Researcher: The target is a bacterial Hpt domain-containing protein: MSDLSQKSLNLVDMSVLQSLKAYARSPAFMPQLVGIFEEHGRSSLIELRMALSDQDIESVRRVAHRFKGSCLNMGAQALASELKQLETVAPDTKWPADKVETTYHELSQLFDTTCSYLKSLN

The starting binder is this nanobody: EVQLQASGGGLVQPGGSLRLSCAASGITSRRNAMSWYRQAPGKQREVVATIVRRKYFFYQDSVEGRFTISRDMAKNTVYLQMNSLKPEDTAVYFCNANVSTGTSEHYWGQGTQVTVSS

Modelled complex:
């Protein structure tokens, strides 16, 4: 095991993915789950960008919490870790326009990279 | 225009080492996820390693512990250090940048041949 054995550094949690594969009844199961995750995640990123732009911290926390749950269920632990940080920001946190864009782009980067990896497993 | 220039391939004996480099232009290294892929003859292209903001990593099981992905932010370059090379590592290696700007955009470099043979 290399210096990447730490859970917070790995893109995915392989134990979660192995558990999902154990439920598979057909070759289509995992691609269908990945498709649902991708659709939900894209929608969640759009909602987060809007909430950040509106300085709506309650919506940011709510969407981040919901999206994090989906990430954990799919083994997307790197993305879940970043969503947890967003879920737990201080109540007086503000998001200037450049911070909104940076936050959105960094989450999208992890999301797109994670989806590319999940698709490669099938 | 985004351009990725991969280099560092070659012929090496089993147990040897090589270091691949991928110089990027037209994007910043902080705005993309960088990956190395490989394609052996008759096989599908597969992901070997990925690095996101020097914080998150992925390695294919068959290379974990032997390969290390890293990036030099000042040079806008990503590297793949390949140690303890095996004949099954023989492939064309490709650099990939995944740029996320609302949709996922993939950019590919030209491949560099790695051959591990006696």
């Amino acid at each position: 095991m290399s210096d990447l054995s730490q859970k917070s550094l790995n893109l995915v949690d392989m134990s979660v993915l192995q558990s999902l594969k154990a439920y598979a009844r057909s070759p289509a199961f995992m691609p269908q789950l990945v498709g649902i995750f991708e659709e939900h995640g894209r929608s969640s990123l759009i909602e987060l960008r809007m909430a950040l732009s509106d300085q709506d911290i309650e919506s940011v926390r709510r969407v981040a919490h919901r999206f994090k749950g989906s990430c954990l269920n799919m083994g997307a632990q790197a993305l879940a870790s970043e969503l947890k940080q967003l879920e737990t920001v201080a109540p007086d946190t503000k998001w200037p326009a450049d911070k909104v864009e940076t936050t959105y782009h960094e989450l999208s980067q992890l999301f797109d990279t994670t989806c590319s990896y999940l698709k490669s497993l099938n | 225009e985004v351009q990725l220039q991969a280099s560092g391939g070659g012929l090496v004996q089993p147990g040897g080492s090589l270091r691949l480099s991928c110089a990027a232009s037209g994007i910043t290294s902080r705005r993309n996820a960088m990956s190395w892929y490989r394609q052996a003859p008759g096989k599908q292209r597969e992901v070997v390693a990925t690095i996101v903001r020097r914080k998150y990593f992925f390695y294919q099981d068959s290379v974990e512990g032997r390969f290390t992905i890293s990036r030099d932010m000042a040079k806008n370059t990503v590297y793949l250090q390949m140690n303890s090379l095996k004949p099954e590592d023989t492939a064309v290696y490709f650099c990939n940048a995944n740029v996320s700007t609302g949709t996922s955009e993939h950019y590919w470099g030209q491949g560099t041949q790695v051959t591990v043979s006696s």

All structures and outcomes here are computed predictions, not measurements.

Numbering sequentially along each chain, binder Val52 in CDR2 rests against target Gln109 and Leu110. Is Val52 to Leu an improvement or a regression?

Modeller: A large predicted regression, with no reliable binding pose. Leucine is just one carbon larger, which suggests a tight fit against this target helix.

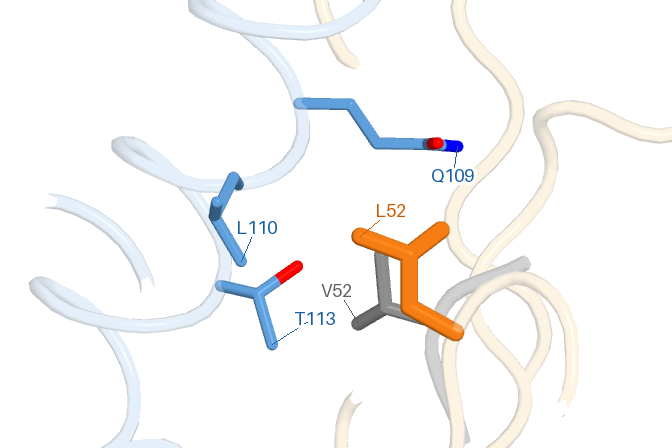
Binder Val52 to Leu, with the old side chain gray, the new one orange, and target Gln109, Leu110 and Thr113 blue. In every panel, a dashed line is a polar contact in that particular model; the discussion ignores those that don't recur across predictions.

Researcher: Binder Ala33 in CDR1 touches target Thr113. Tell me whether Ala33 to Ile affects binding.

Modeller: It seems to: predicted binding weakens. Isoleucine also reaches target Gln109, while binder Tyr56 trades target Leu110 for Ser81. The added bulk may nudge the binder out of position.

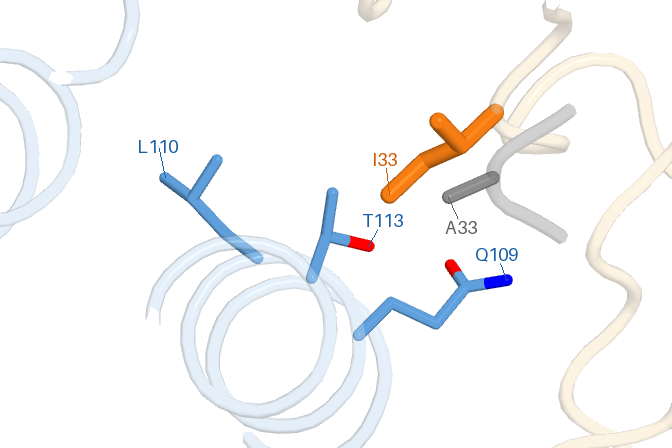
Binder Ala33 to Ile, with target Gln109, Leu110 and Thr113.

Researcher: Binder Ser104 in CDR3 lies against target Asp112. Any binding penalty from Ser104 to Lys?

Modeller: Yes, a predicted penalty. Lysine keeps that contact and forms a salt bridge with target Glu38, but approaches target Arg42 and Lys119. Repulsion from those positive charges probably outweighs the gain.

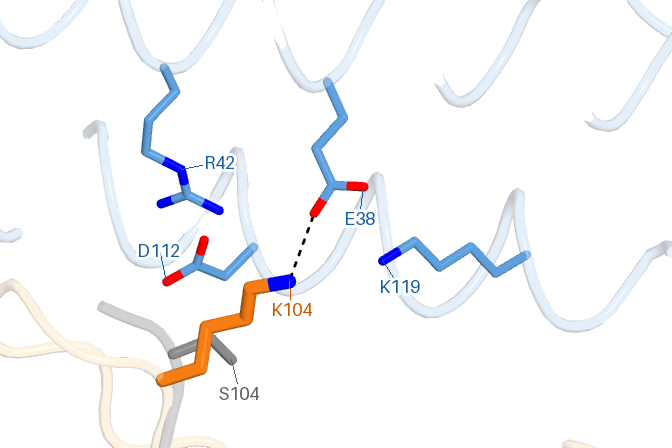
Binder Ser104 to Lys, with target Glu38, Arg42, Asp112 and Lys119.

Researcher: Binder Thr50 in CDR2 only grazes target Thr113. Is Thr50 to Lys better or worse?

Modeller: Far worse in the prediction, and the mutant has no convincing pose. There may be neither room for a long side chain nor a partner for its charge.

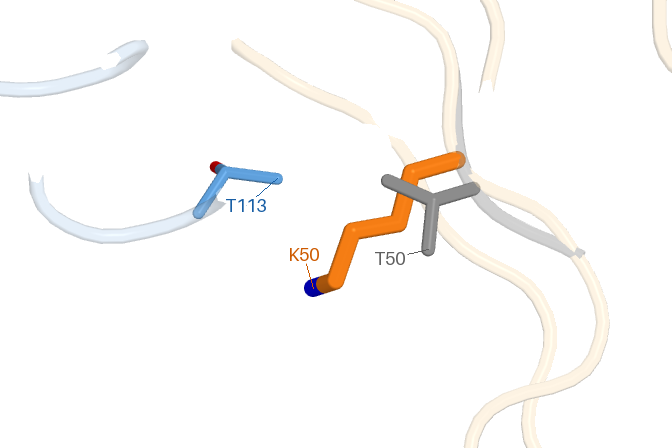
Binder Thr50 to Lys, with target Thr113.

Researcher: Does binder Val52 to Asn, at the contact with target Gln109 and Leu110, affect binding?

Modeller: It seems to: modelled binding weakens sharply, leaving no dependable pose. Asparagine is near valine in size, but its polar amide probably makes a poor neighbour for the target's leucine.

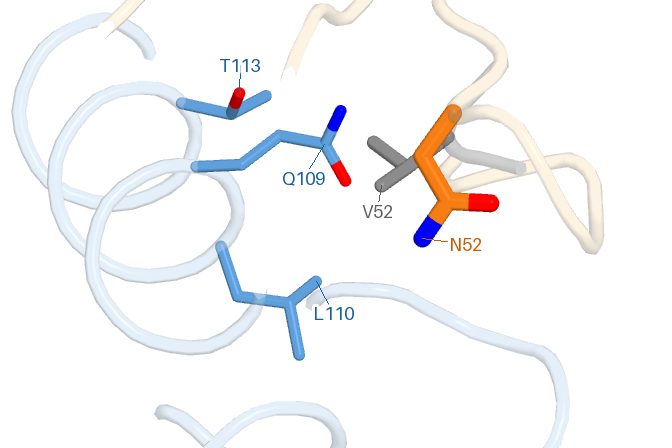
Binder Val52 to Asn, laid onto the earlier design's pose, with target Gln109, Leu110 and Thr113.

Researcher: Binder Gly102 in CDR3 has no lasting target contact. Any penalty from Gly102 to Tyr?

Modeller: Yes, a large predicted one, and the binder's placement becomes uncertain. No lost glycine contact explains it. The loop may need glycine's backbone freedom, or lack space for a ring.

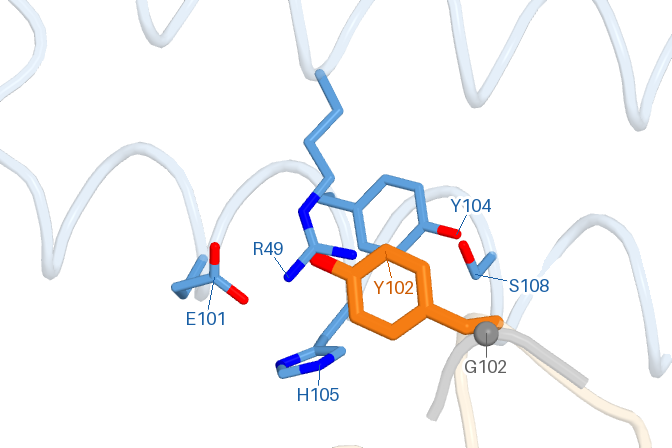
Binder Gly102 to Tyr, laid onto the earlier design's pose, with target Arg49, Glu101, Tyr104, His105 and Ser108.

Researcher: Binder Phe57 in CDR2 forms backbone-to-backbone hydrogen bonds with target Leu9 and Leu11. Is Phe57 to Leu an improvement or a regression?

Modeller: A predicted regression, without a trustworthy pose. Leucine offers the same backbone groups, so the ring may help hold this segment in shape.

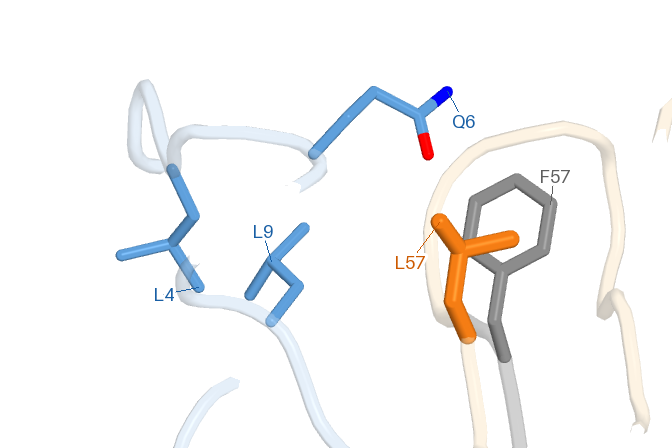
Binder Phe57 to Leu, with target Leu4, Gln6 and Leu9.

Researcher: At that same backbone pairing, tell me whether binder Phe57 to Met affects binding.

Modeller: It seems to: computed binding weakens. Both backbone links survive, so they don't explain the loss. As with leucine, a nonaromatic side chain may support the segment less well.

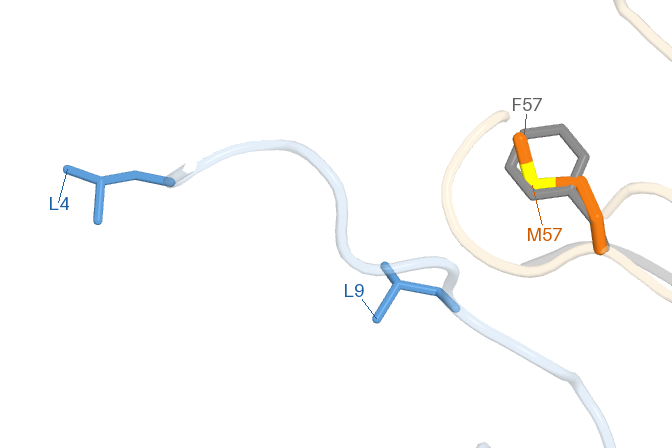
Binder Phe57 to Met, with target Leu4 and Leu9.

Researcher: Any penalty from binder Val52 to Arg, where valine meets target Gln109 and Leu110?

Modeller: Yes, a heavy predicted penalty, with no settled pose. Together with leucine and asparagine, this suggests the site needs something both compact and nonpolar.

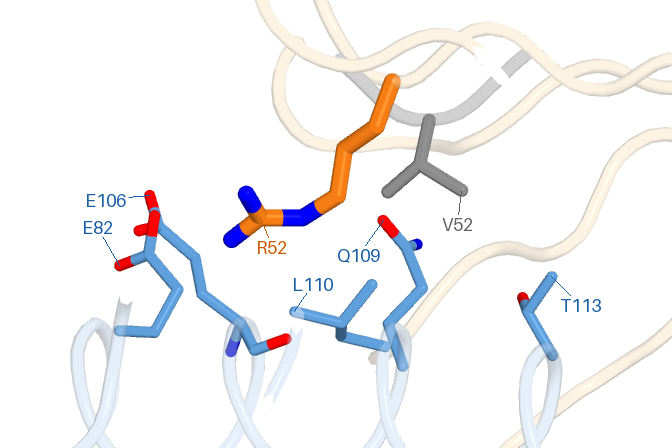
Binder Val52 to Arg, with target Glu82, Glu106, Gln109, Leu110 and Thr113.

Researcher: Binder Asn98 in CDR3 just brushes target Asp112, Thr113 and Ser116. Is Asn98 to Glu an improvement or a regression?

Modeller: A predicted improvement, so this mutant replaces the starting nanobody as the best design so far. Glu98 presses against target Asp112 and Thr113, hydrogen-bonds to Thr113's backbone and side chain and to Ser116, and makes a backbone hydrogen bond with target Gln109. Binder Ser100 also settles against target Asp112. Glutamate's longer reach probably lets it accept hydrogen bonds from the two hydroxyls, offsetting the nearby negative charge.

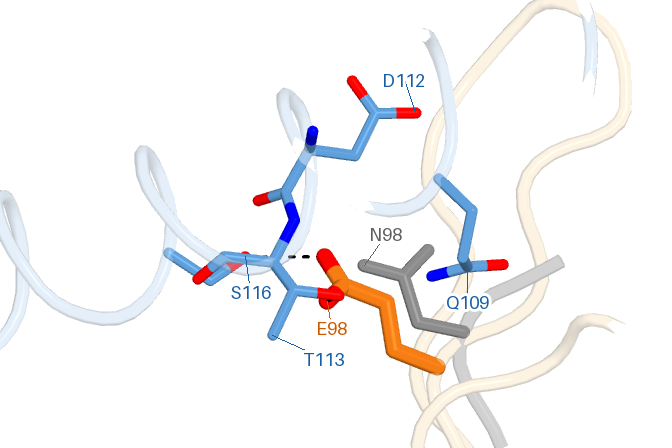
Binder Asn98 to Glu, with target Gln109, Asp112, Thr113 and Ser116.

Researcher: With binder Glu98 now bonded to target Thr113 and Ser116, does Glu98 to Tyr affect binding?

Modeller: It seems to: predicted binding falls steeply, and no clear pose emerges. A bulky ring with one hydroxyl probably cannot reproduce the carboxylate's hydrogen bonds.

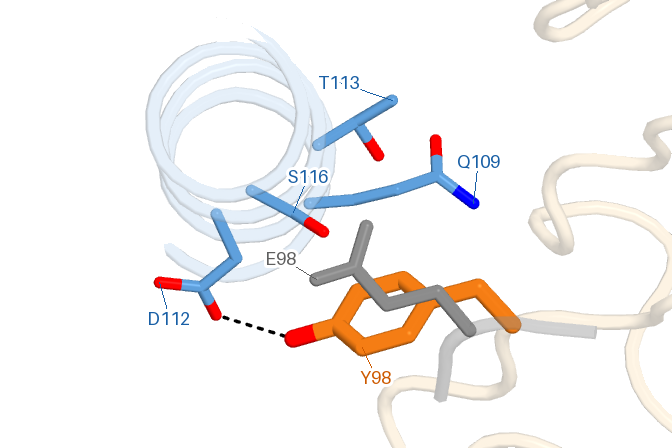
Binder Glu98 to Tyr, with target Gln109, Asp112, Thr113 and Ser116.

Researcher: Binder Arg31 in CDR1 leans on target Glu106. Any penalty from Arg31 to Tyr?

Modeller: None; it's a predicted bonus, and the best design so far now carries Tyr31 and Glu98. Tyrosine covers target His105 as well as Glu106. Binder Asn32 gains a backbone hydrogen bond with target Gln109, and binder Arg53 bonds to target Glu106's backbone. Binder Glu98 gives up its bond with target Gln109 and its packing against Thr113, but keeps its other hydrogen bonds. The flat ring may seat CDR1 better along the helix.

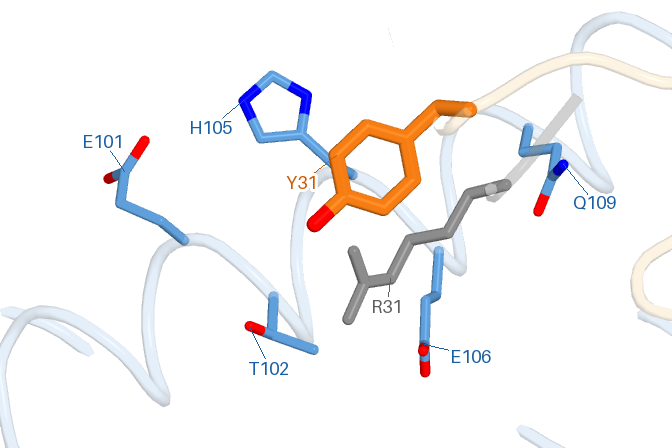
Binder Arg31 to Tyr, with target Glu101, Thr102, His105, Glu106 and Gln109.

Researcher: Binder Glu98 still touches target Asp112 and bonds to Thr113 and Ser116. Is Glu98 to Lys better or worse than the best design so far?

Modeller: Far worse, as modelled. Lysine touches target Asp112 but loses the hydrogen bonds, and binder Ala33 and Arg53 lose packing on the helix, although binder Tyr31 gains a hydrogen bond to target Thr102. Accepting hydrogen bonds seems to matter more here than complementing the aspartate's charge.

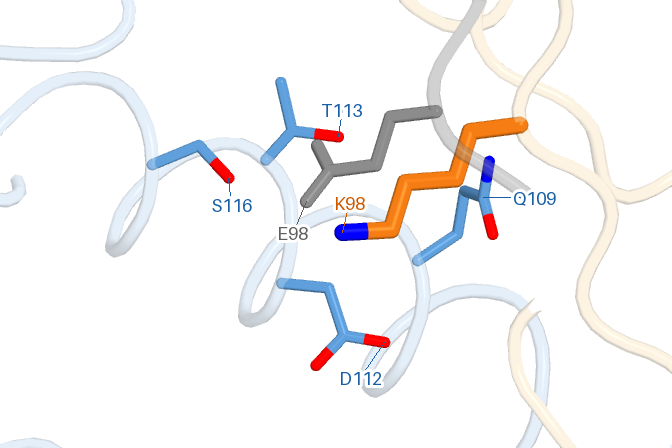
Binder Glu98 to Lys, with target Gln109, Asp112, Thr113 and Ser116.

Researcher: Binder Tyr31 lies across target His105 and Glu106. Tell me whether Tyr31 to Ile affects binding.

Modeller: It seems to: expected binding weakens greatly, with the pose left in doubt. A shorter, branched hydrocarbon probably fits this polar surface poorly.

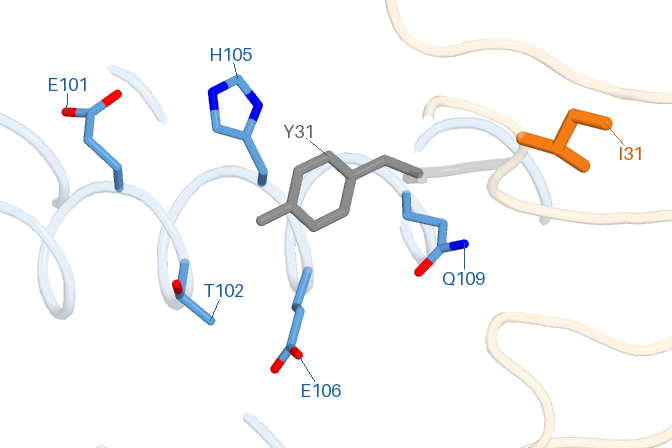
Binder Tyr31 to Ile, laid onto the earlier design's pose, with target residues including His105 and Glu106.

Researcher: Binder Ser104 still contacts target Asp112. Any penalty from Ser104 to Lys now that the binder has Tyr31 and Glu98?

Modeller: Yes, a large predicted penalty. Lysine keeps that contact and hydrogen-bonds to target Ser116, but sits near target Lys119, this time without a salt bridge. Binder Arg53 and Phe58 lose packing against target Gln109 and Leu11, respectively. Charge repulsion is again a plausible cause.

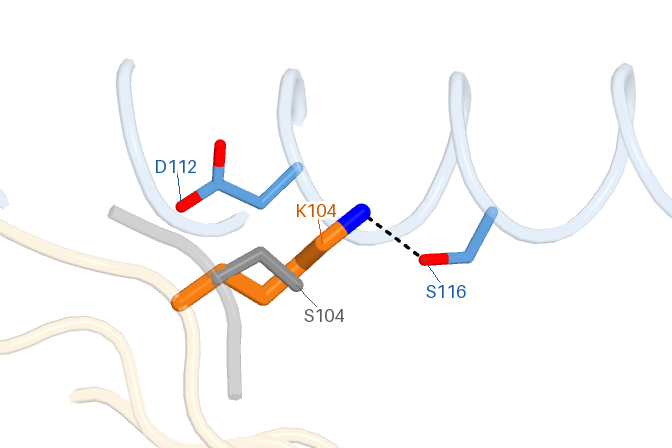
Binder Ser104 to Lys, with target Asp112 and Ser116.

Researcher: Binder Tyr31 to Phe removes the hydroxyl from the ring beside target His105 and Glu106. Is that substitution an improvement or a regression?

Modeller: A large predicted regression, with no reliable placement. The hydroxyl may suit these polar surroundings, but it makes no steady hydrogen bond to the target in the best design so far, so the contacts don't explain a loss this big.

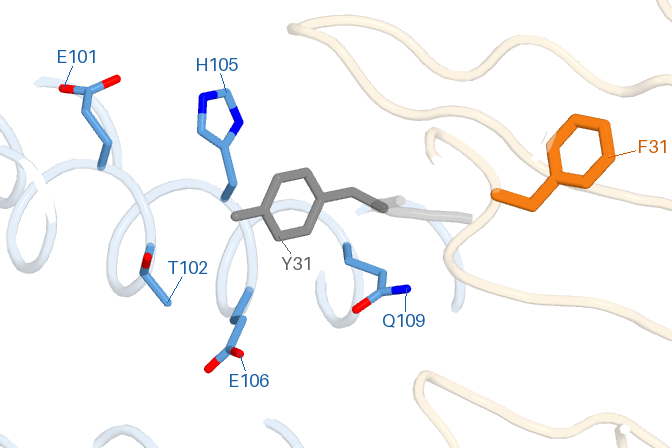
Binder Tyr31 to Phe, laid onto the earlier design's pose, with target residues including His105 and Glu106.

Researcher: At the same contact with target His105 and Glu106, does binder Tyr31 to Thr affect binding?

Modeller: It seems to: computed binding is much weaker, and the pose is unresolved. A hydroxyl on a short side chain apparently isn't enough. Tyrosine and the original arginine both combine reach with a polar tip, which may be what this position needs.

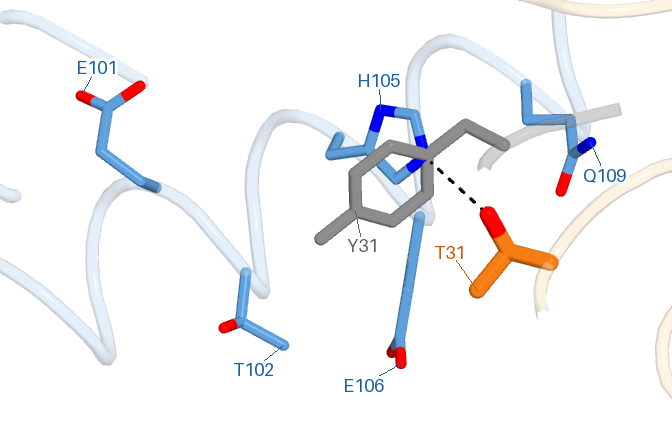
Binder Tyr31 to Thr, with target Glu101, Thr102, His105, Glu106 and Gln109.

Researcher: Any penalty from binder Glu98 to Arg, replacing the carboxylate bonded to target Thr113 and Ser116?

Modeller: Yes, a severe predicted one. Arginine touches target Asp112 and bonds to Ser116, but loses the bonds to Thr113. As with lysine, binder Tyr31 gains target Thr102 while binder Ala33 and Arg53 lose packing. A long positive side chain may shift the binder on the helix.

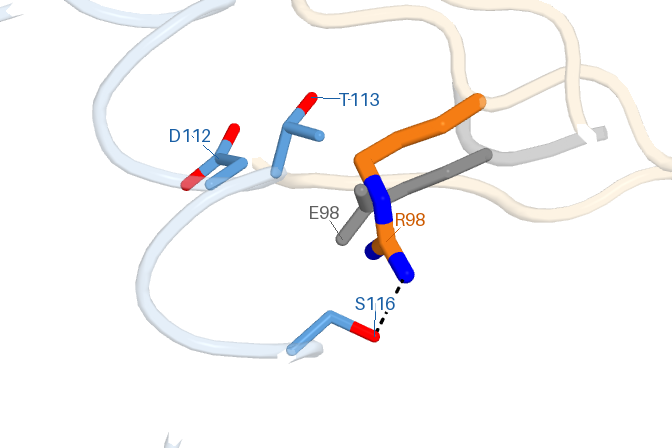
Binder Glu98 to Arg, with target Asp112, Thr113 and Ser116.

Researcher: Which design is best overall?

Modeller: The nanobody carrying Arg31 to Tyr and Asn98 to Glu. It is predicted to bind far better than the start, with a confidently modelled interface.

Its sequence is: EVQLQASGGGLVQPGGSLRLSCAASGITSRYNAMSWYRQAPGKQREVVATIVRRKYFFYQDSVEGRFTISRDMAKNTVYLQMNSLKPEDTAVYFCNAEVSTGTSEHYWGQGTQVTVSS

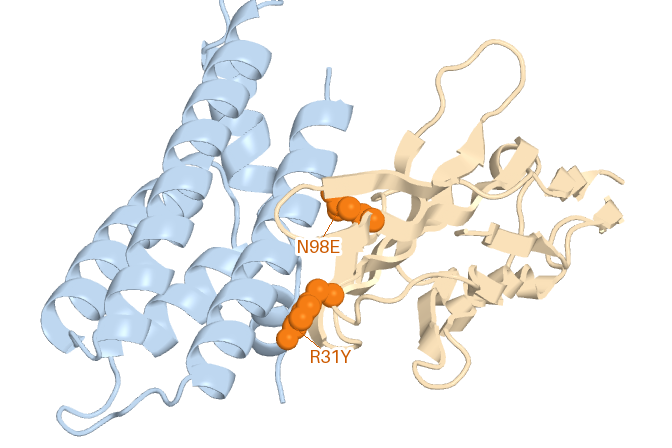
The final complex, with the target pale blue, the binder pale orange, and binder Tyr31 and Glu98 as orange spheres.

Researcher: What does this target want from a binder?

Modeller: The predictions favor a close fit along the target helix from His105 to Tyr117. On the binder, that means tyrosine at 31, small nonpolar side chains at 33 and 52, and glutamate at 98 to hydrogen-bond with target Thr113 and Ser116. Phenylalanine is preferred at binder 57, whose backbone pairs with target Leu9 and Leu11.

Other binder residues carry contacts but are untested by substitution. Arg53 forms salt bridges with target Glu82 and Glu106, aromatic Tyr56 and Phe58 cover largely hydrophobic patches, and Ser100 and His106 hydrogen-bond to target Asp112 and Ser116, respectively.

The predictions disfavor extra bulk at binder 33, 52 and 102, a polar residue at 52, and long positive side chains at 50, 98 and 104, even where a nearby target acid seems to invite one.